Side-chain changes in a nanobody against an Aeromonas cupin domain-containing protein

The target was a cupin domain-containing protein from Aeromonas, with this sequence: MSFLHRSCPQGHFTSLHCHPQAQYCYMHDGGGVITGGAASELLVAGQLCFIPAGWEHEFRVLRHSRLSLVYTPSSTSAPFGLRQVTPLLAGLFARLSELEGGPSGRPI

Starting nanobody, numbered sequentially rather than by an antibody scheme: EVQLQASGGGFVQPGGSLRLSCAASGSTLSDLDVGWFRQAPGKEREFVSAIFSDDGDTSYYADSVKGRFTISRDNSKNTVYLQMNSLRAEDTATYYCAPIGSGKSIWDEDYWGQGTQVTVSS

Structure prediction before any mutation:
């Protein structure tokens, strides 16, 4: 499990890729579109998206954005898409973003 | 402070059409990206469509609505529209429009607003 924070300028684009870890993407501020296969999800500020392990995806930032990324083992079989976020979970992401962690430069 | 108001919902038979409106106040829509979401009772809120405020008005659609729904922007009326055609029972939901790049998030009061109800039933 790894955790990192990204600040992406408006118009940032991460081209189609995949990785062996499953990924959670939490949008602190801004917004973007995650596309994989025929599916797309709009991630607005305060939302969480799950990307399954090995699932090809791309990401386009609509506005300057701050994100938290969590990479987890591939044992999860849940589908791509938005996940419900409680204020407690959002507070956890905010607290973790204040801690130094995660390598920079990893694709979204 | 920007405020978005969704309207235009109603009752319609399967195969029918509706046009939803997302009107802005307190800011100009030309400075915002807008997303449509919907939520049916007992289900999670899901993405429907988004429009980017670039020169091309780049648009995105959830797979379930591609070819049936069209998002558009009319800056003279400060409004984003969602044209919904070939409506199905599974399109029944409360529809919300949400600002992107406004500095607001889902944690702000009234981010989603009241929404507008769309009911597709014979």
């Amino acid at each position: 499990m790894s955790f990192l924070h990204r600040s992406c300028p408006q118009g940032h684009f991460t081209s189609l890729h995949c990785h062996p870890q499953a990924q959670y993407c939490y949008m602190h501020d801004g917004g973007g579109v995650i596309t994989g296969g025929a599916a797309s999800e709009l991630l607005v500020a305060g939302q969480l998206c799950f990307i399954p392990a090995g699932w090809e995806h791309e990401f386009r930032v609509l506005r300057h954005s701050r994100l938290s990324l969590v990479y987890t083992p591939s044992s999860t079989s849940a589908p791509f898409g938005l996940r419900q976020v409680t204020p407690l979970l959002a507070g956890l992401f905010a607290r973790l973003s204040e801690l130094e962690g995660g390598p920079s430069g990893r694709p979204i | 402070e920007v405020q978005l108001q969704a309207s235009g919902g109603g009752f319609v038979q399967p195969g029918g059409s509706l046009r939803l409106s997302c009107a802005a106040s307190g800011s100009t829509l030309s400075d915002l990206d807008v997303g449509w979401f919907r939520q049916a009772p007992g289900k999670e809120r899901e993405f429907v469509s988004a429009i980017f405020s670039d020169d091309g008005d780049t648009s995105y659609y959830a797979d379930s609505v591609k070819g049936r729904f069209t998002i558009s922007r009319d800056n003279s009326k400060n409004t984003v529209y969602l044209q919904m055609n070939s409506l199905r029972a599974e399109d029944t939901a409360t529809y919300y429009c949400a600002p992107i790049g406004s500095g607001k998030s889902i944690w702000d009061e009234d981010y989603w607003g009241q929404g507008t109800q769309v009911t597709v039933s014979s």

All structures and effects described here came from computational prediction of the interface, not from measurement.

The first variant changed the binder's Phe52 to Ala in CDR2, where the phenyl ring had rested against target Leu62. The change was computed to be favorable, and the variant became the current lead. Ala52 only grazed Leu62, but binder Tyr60 now reached that residue. Removing the ring may have relieved crowding and let the neighboring tyrosine settle against the leucine.

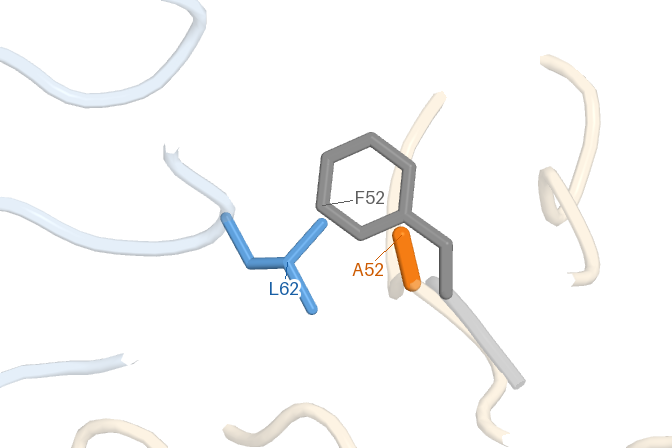
Phe52 to Ala beside target Leu62, with the old side chain in gray, the new one in orange and target residues in blue. These views use one predicted model apiece and draw its polar contacts as dashes; the text counts only contacts that most of the models share.

Binder Ala52, with its marginal contact to target Leu62, was then changed to His. This was also computed to be favorable, and the His52 variant was carried forward as the current lead. The imidazole restored a full contact with Leu62. Smaller and more polar than a phenyl ring, it probably covered the leucine while fitting the surroundings better.

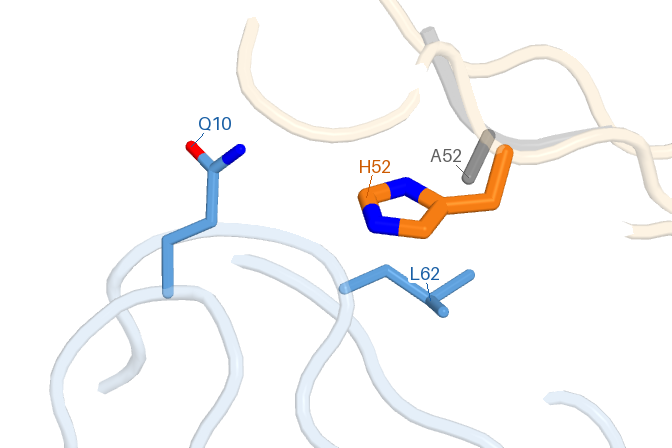
Ala52 to His, with target Gln10 and Leu62.

In CDR3, binder Lys104, which only brushed target Ala45, was changed to Leu. The result was computed to be strongly unfavorable. Leu104 was just as peripheral, but elsewhere binder Asp33 lay less closely against target Arg63, binder Phe37 lost target Gln47, and binder Trp107 lost its hydrogen bond to target Tyr26. The lysine may have supported the loop's placement indirectly.

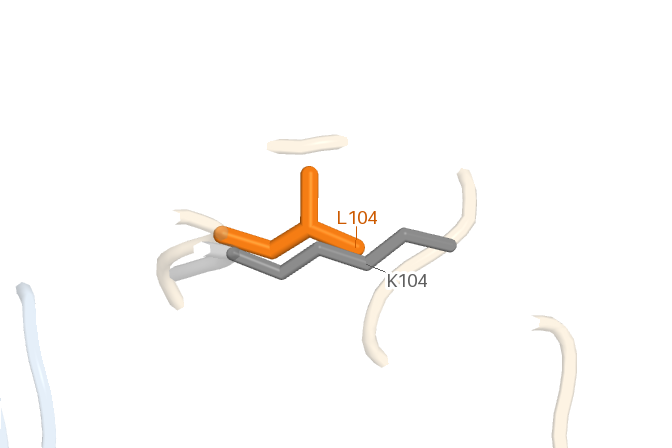
Lys104 to Leu, with no target residue near enough to be drawn.

Binder Tyr111, a CDR3 residue lying against target Val44, was changed to Leu. Against the current lead, this was computed to be highly unfavorable. Leu111 kept no consistent contact with the target. The Phe37 contact and Trp107 hydrogen bond were again lost, as was the contact of binder Ala50 with target Leu42. A shorter, branched side chain apparently could not replace the ring.

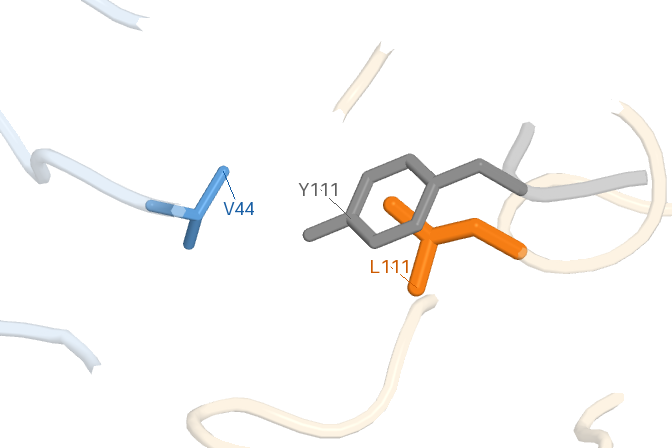
Tyr111 to Leu, with target Val44.

Another variant changed the same Tyr111 to Arg, again removing the ring from target Val44. It was computed to be very unfavorable, and the complex could not be modelled reliably. Arginine has ample reach, but its flexible, charged side chain was probably a poor partner for a nonpolar valine.

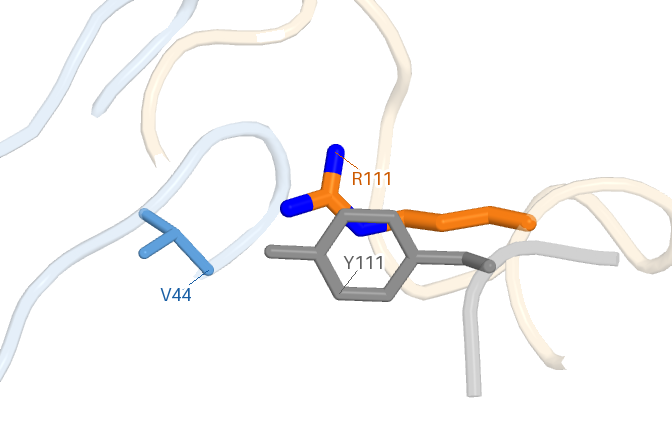
Tyr111 to Arg, with target Val44.

Binder Gly103 in CDR3 made only glancing contact with target Asp29 and was changed to Lys. The effect was computed to be strongly unfavorable. No dependable arrangement of the two proteins emerged, so there was no evidence of a salt bridge to Asp29. The loop may have needed glycine's small size or backbone freedom.

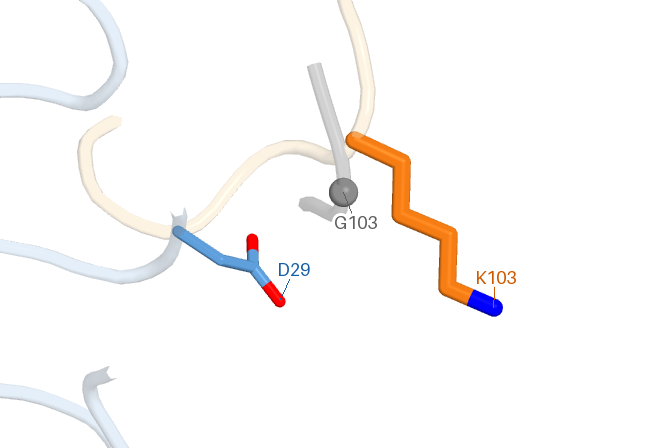
Gly103 to Lys near target Asp29, with the variant overlaid on the current lead's pose.

At the end of CDR1, binder Gly35, which lightly touched target Leu42, was changed to Asn. This too was computed to be highly unfavorable, and the binder's placement became uncertain. A polar amide may have intruded on the space where binder Phe37, Phe47 and Ile100 gathered around Leu42.

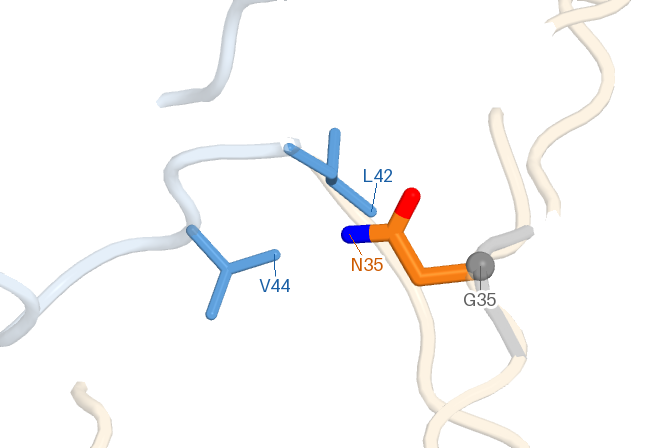
Gly35 to Asn near target Leu42 and Val44, with the variant overlaid on the current lead's pose.

Binder Lys104, at the fringe of target Ala45, was next changed to Gly. The variant was computed to be much less favorable than the current lead. Gly104 still grazed Ala45 and binder Ile100 gained target Val44, but the binder lost the Phe37 and Ala50 contacts with target Gln47 and Leu42, along with Trp107's hydrogen bond. Both Leu and Gly removed a positive charge, which may have mattered, although the local contacts did not explain either result.

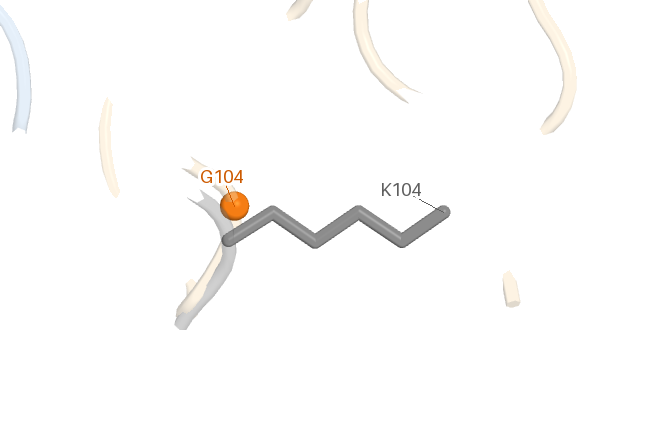
Lys104 to Gly, with no target residue within drawing range.

Binder Ile106 in CDR3 formed a backbone-to-backbone hydrogen bond with target Ala45 and lay against target Gly46 and Gln47. Changing Ile106 to Leu was computed to be strongly unfavorable and left no trustworthy model of the complex. The two side chains are isomers, but isoleucine branches closer to the backbone, which may have held the loop in shape for that hydrogen bond.

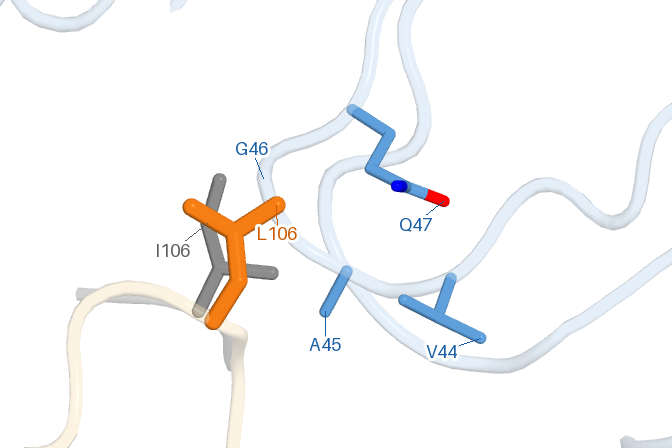
Ile106 to Leu, with target Val44, Ala45, Gly46 and Gln47.

The adjacent binder residue, Ser105, sat against target Ala45 and was changed to Lys. This was computed to be very unfavorable. Lys105 kept that contact and added a salt bridge to target Asp29 and a hydrogen bond to the backbone of target His28, while binder Ile100 gained target Val44. However, the binder's Phe37, Ala50 and Trp107 lost their links to target Gln47, Leu42 and Tyr26, respectively. Accommodating the long side chain probably shifted the binder at a cost the new bonds did not repay.

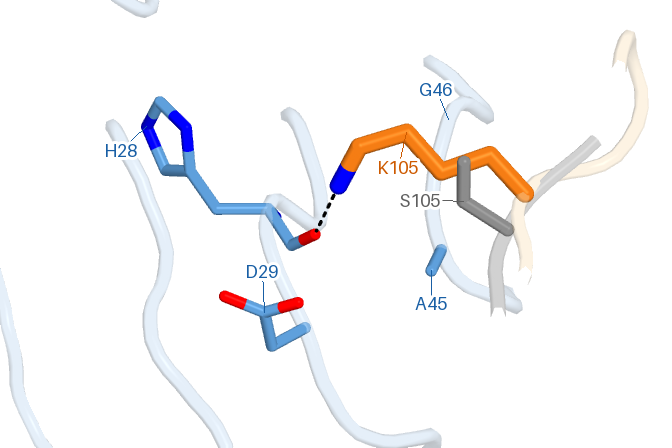
Ser105 to Lys, with target His28, Asp29, Ala45 and Gly46.

Changing Ser105 to Tyr placed a ring where the serine had met target Ala45. The outcome was computed to be highly unfavorable. Tyr105 contacted target Ala45 and Gly46 and hydrogen-bonded to the His28 backbone, and binder Ile100 again reached target Val44. Meanwhile, binder Phe37 lost both Val44 and Gln47, and binder Ala50 lost Leu42. The added bulk appeared to loosen the center of the interface.

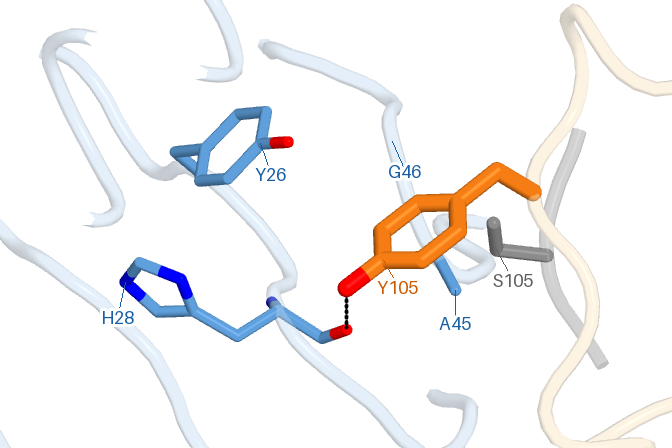
Ser105 to Tyr, with target Tyr26, His28, Ala45 and Gly46.

Ser105 to Ala removed just the hydroxyl from this neighbor of target Ala45. The change was computed to be strongly unfavorable. Ala105 still touched the target there, yet the contacts elsewhere were gained and lost exactly as with Lys105. Excess size therefore could not be the whole explanation, and the serine hydroxyl may have helped organize CDR3.

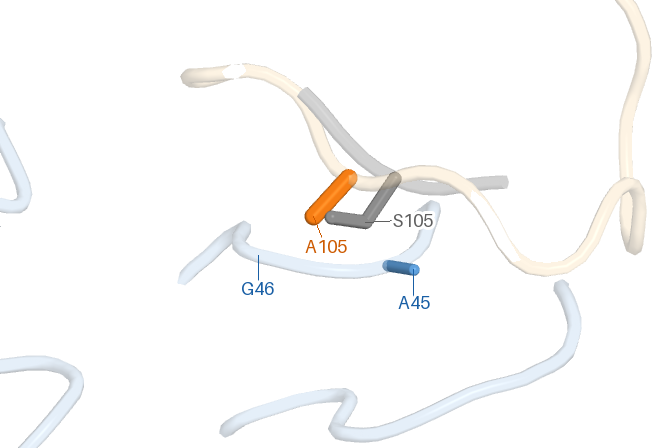
Ser105 to Ala, with target Ala45 and Gly46.

In CDR2, binder His52, which covered target Leu62, was changed to Trp. The variant was computed to be far less favorable than the current lead. The indole touched target Arg60 as well as Leu62, but binder Phe37 separated from target Val44 and Gln47, and binder Ala50 from target Leu42. Together with the Phe, Ala and His results, this suggested that the site had room for a compact ring but was strained by larger ones.

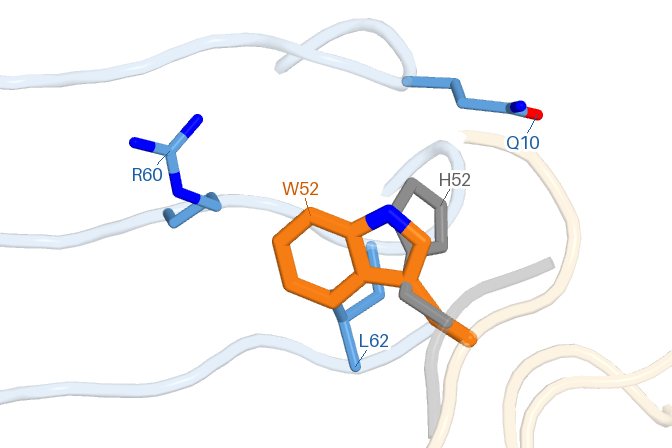
His52 to Trp, with target Gln10, Arg60 and Leu62.

Binder Ser53, also in CDR2, only skimmed target Arg63 in the current lead and was changed to Arg. The effect was computed to be very unfavorable. Arg53 brought its positive charge close to that of Arg63, and binder Phe37 lost target Gln47. Repulsion between the arginines was the likely cause.

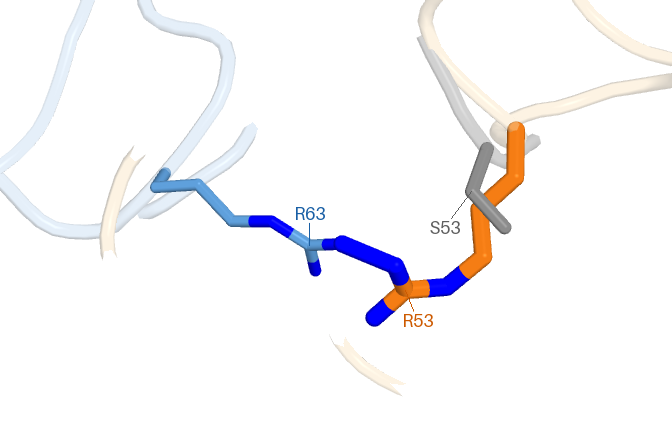
Ser53 to Arg, with target Arg63.

Binder Ser105, against target Ala45, was changed to Thr. This was computed to be essentially neutral, and the current lead was retained. Thr105 preserved the Ala45 contact, with no gains or losses elsewhere. Its tolerance supported the inference that a small side chain bearing a hydroxyl suited this position.

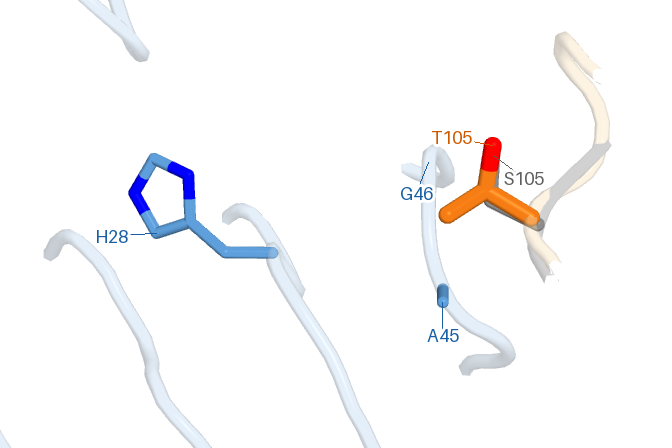
Ser105 to Thr, with target His28, Ala45 and Gly46.

In CDR1, binder Leu32 hydrogen-bonded to target Arg63 through its backbone. Leu32 to Phe was computed to make little difference and was not carried forward. The bond persisted, as might be expected of one made by the main chain. The backbone of binder Ser30 also bonded to Arg63, and binder His52 gained a contact with target Gln10 and a hydrogen bond to the target Leu62 backbone. These additions brought no clear predicted benefit.

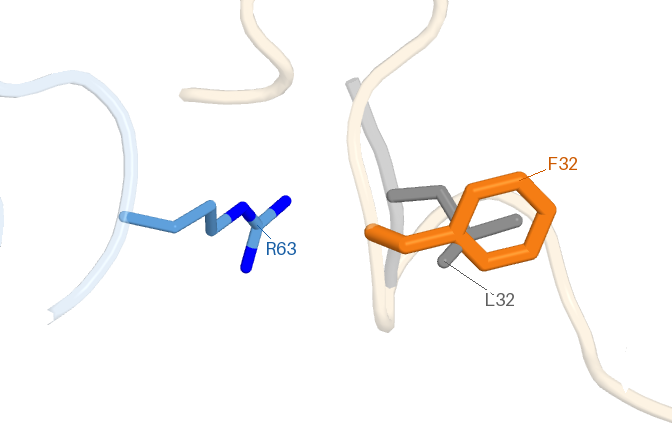
Leu32 to Phe, with target Arg63.

Binder Tyr111 was changed to Gln, replacing the ring on target Val44 with an uncharged amide. The result was computed to be strongly unfavorable, with no reliable placement of the binder. Since Leu, Arg and Gln had all fared poorly, the position probably depended on tyrosine's broad aromatic surface.

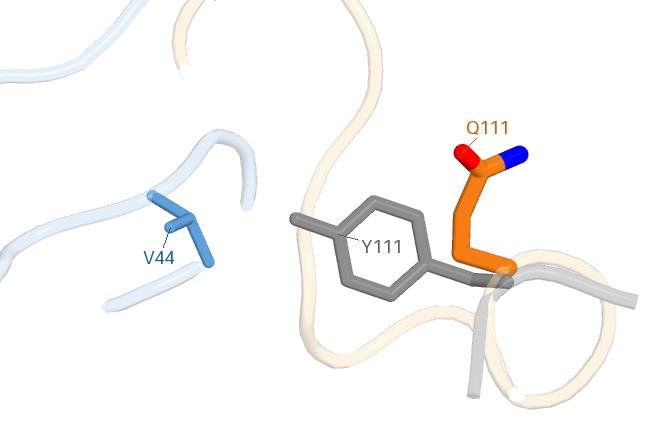
Tyr111 to Gln near target Val44, with the variant overlaid on the current lead's pose.

Binder Asp33 in CDR1 lay against target Arg63 and formed a salt bridge with it. Asp33 to Lys was computed to be highly unfavorable, and the modelled complex was too uncertain to assign contacts. The charge reversal presumably turned attraction into repulsion, consistent with the result for Arg53.

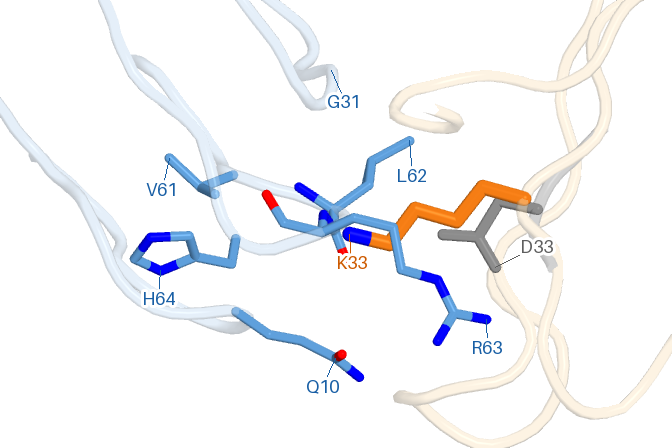
Asp33 to Lys near target Gln10, Leu62, Arg63 and His64, with the variant overlaid on the current lead's pose.

Binder Ser105, beside target Ala45, was changed to Asp. This was computed to be unfavorable, though less severely than Lys, Tyr or Ala. Asp105 kept the Ala45 contact, but binder Trp107 lost both its hydrogen bond to target Tyr26 and its contact with target Gly46. The carboxylate may have been an imperfect stand-in for the hydroxyl, perhaps also repelled by target Asp29.

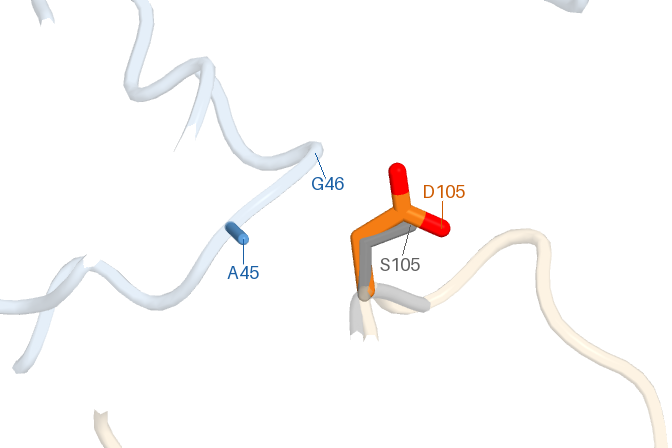
Ser105 to Asp, with target Ala45 and Gly46.

The best design overall differed from the start only by Phe52 to His, reached by way of Ala. It was computed to be far more favorable than the starting nanobody, and its interface was predicted with confidence.

Its sequence was: EVQLQASGGGFVQPGGSLRLSCAASGSTLSDLDVGWFRQAPGKEREFVSAIHSDDGDTSYYADSVKGRFTISRDNSKNTVYLQMNSLRAEDTATYYCAPIGSGKSIWDEDYWGQGTQVTVSS

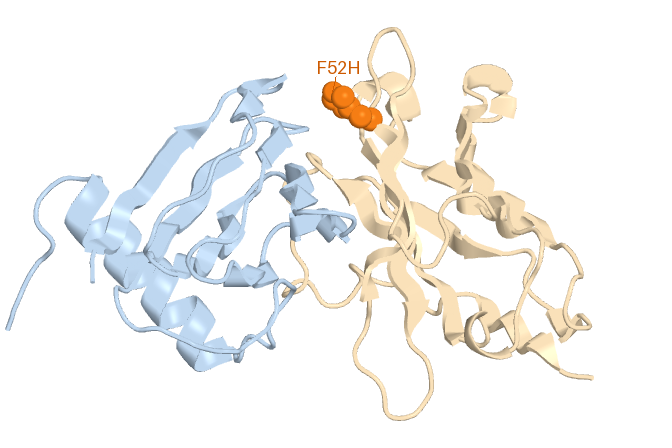
The whole final complex, with the target in pale blue, the binder in pale orange and the side chain that differs from the start as orange spheres.

The predictions favored a binder that covered target Leu42 and Val44 with nonpolar side chains. Binder Phe37, Phe47, Ala50 and Ile100 met Leu42, while Phe37 and Tyr111 met Val44. Of these, only Tyr111 was varied, and its ring appeared necessary, as did leaving nearby Gly35 small. Target Leu62 was best served by a compact His at binder position 52, alongside Tyr60. Target Arg63 called for the negative charge of binder Asp33 and hydrogen-bonded to the backbone at binder position 32, where Leu and Phe performed alike.

In CDR3, the predictions favored keeping Gly103, Lys104, Ser or Thr at position 105, and the branching of Ile106, whose backbone paired with target Ala45. Binder Trp107, though never varied, made extensive contact, hydrogen-bonding to target Tyr26 and lying against target Gly46, Val85, Thr86, Pro87 and Ala90. The features to avoid were positive charge near target Arg63, large rings at binder position 52, and bulk, charge or loss of the hydroxyl at position 105. New local contacts did not compensate in variants that pulled binder Phe37 and Ala50 away from their partners on the target.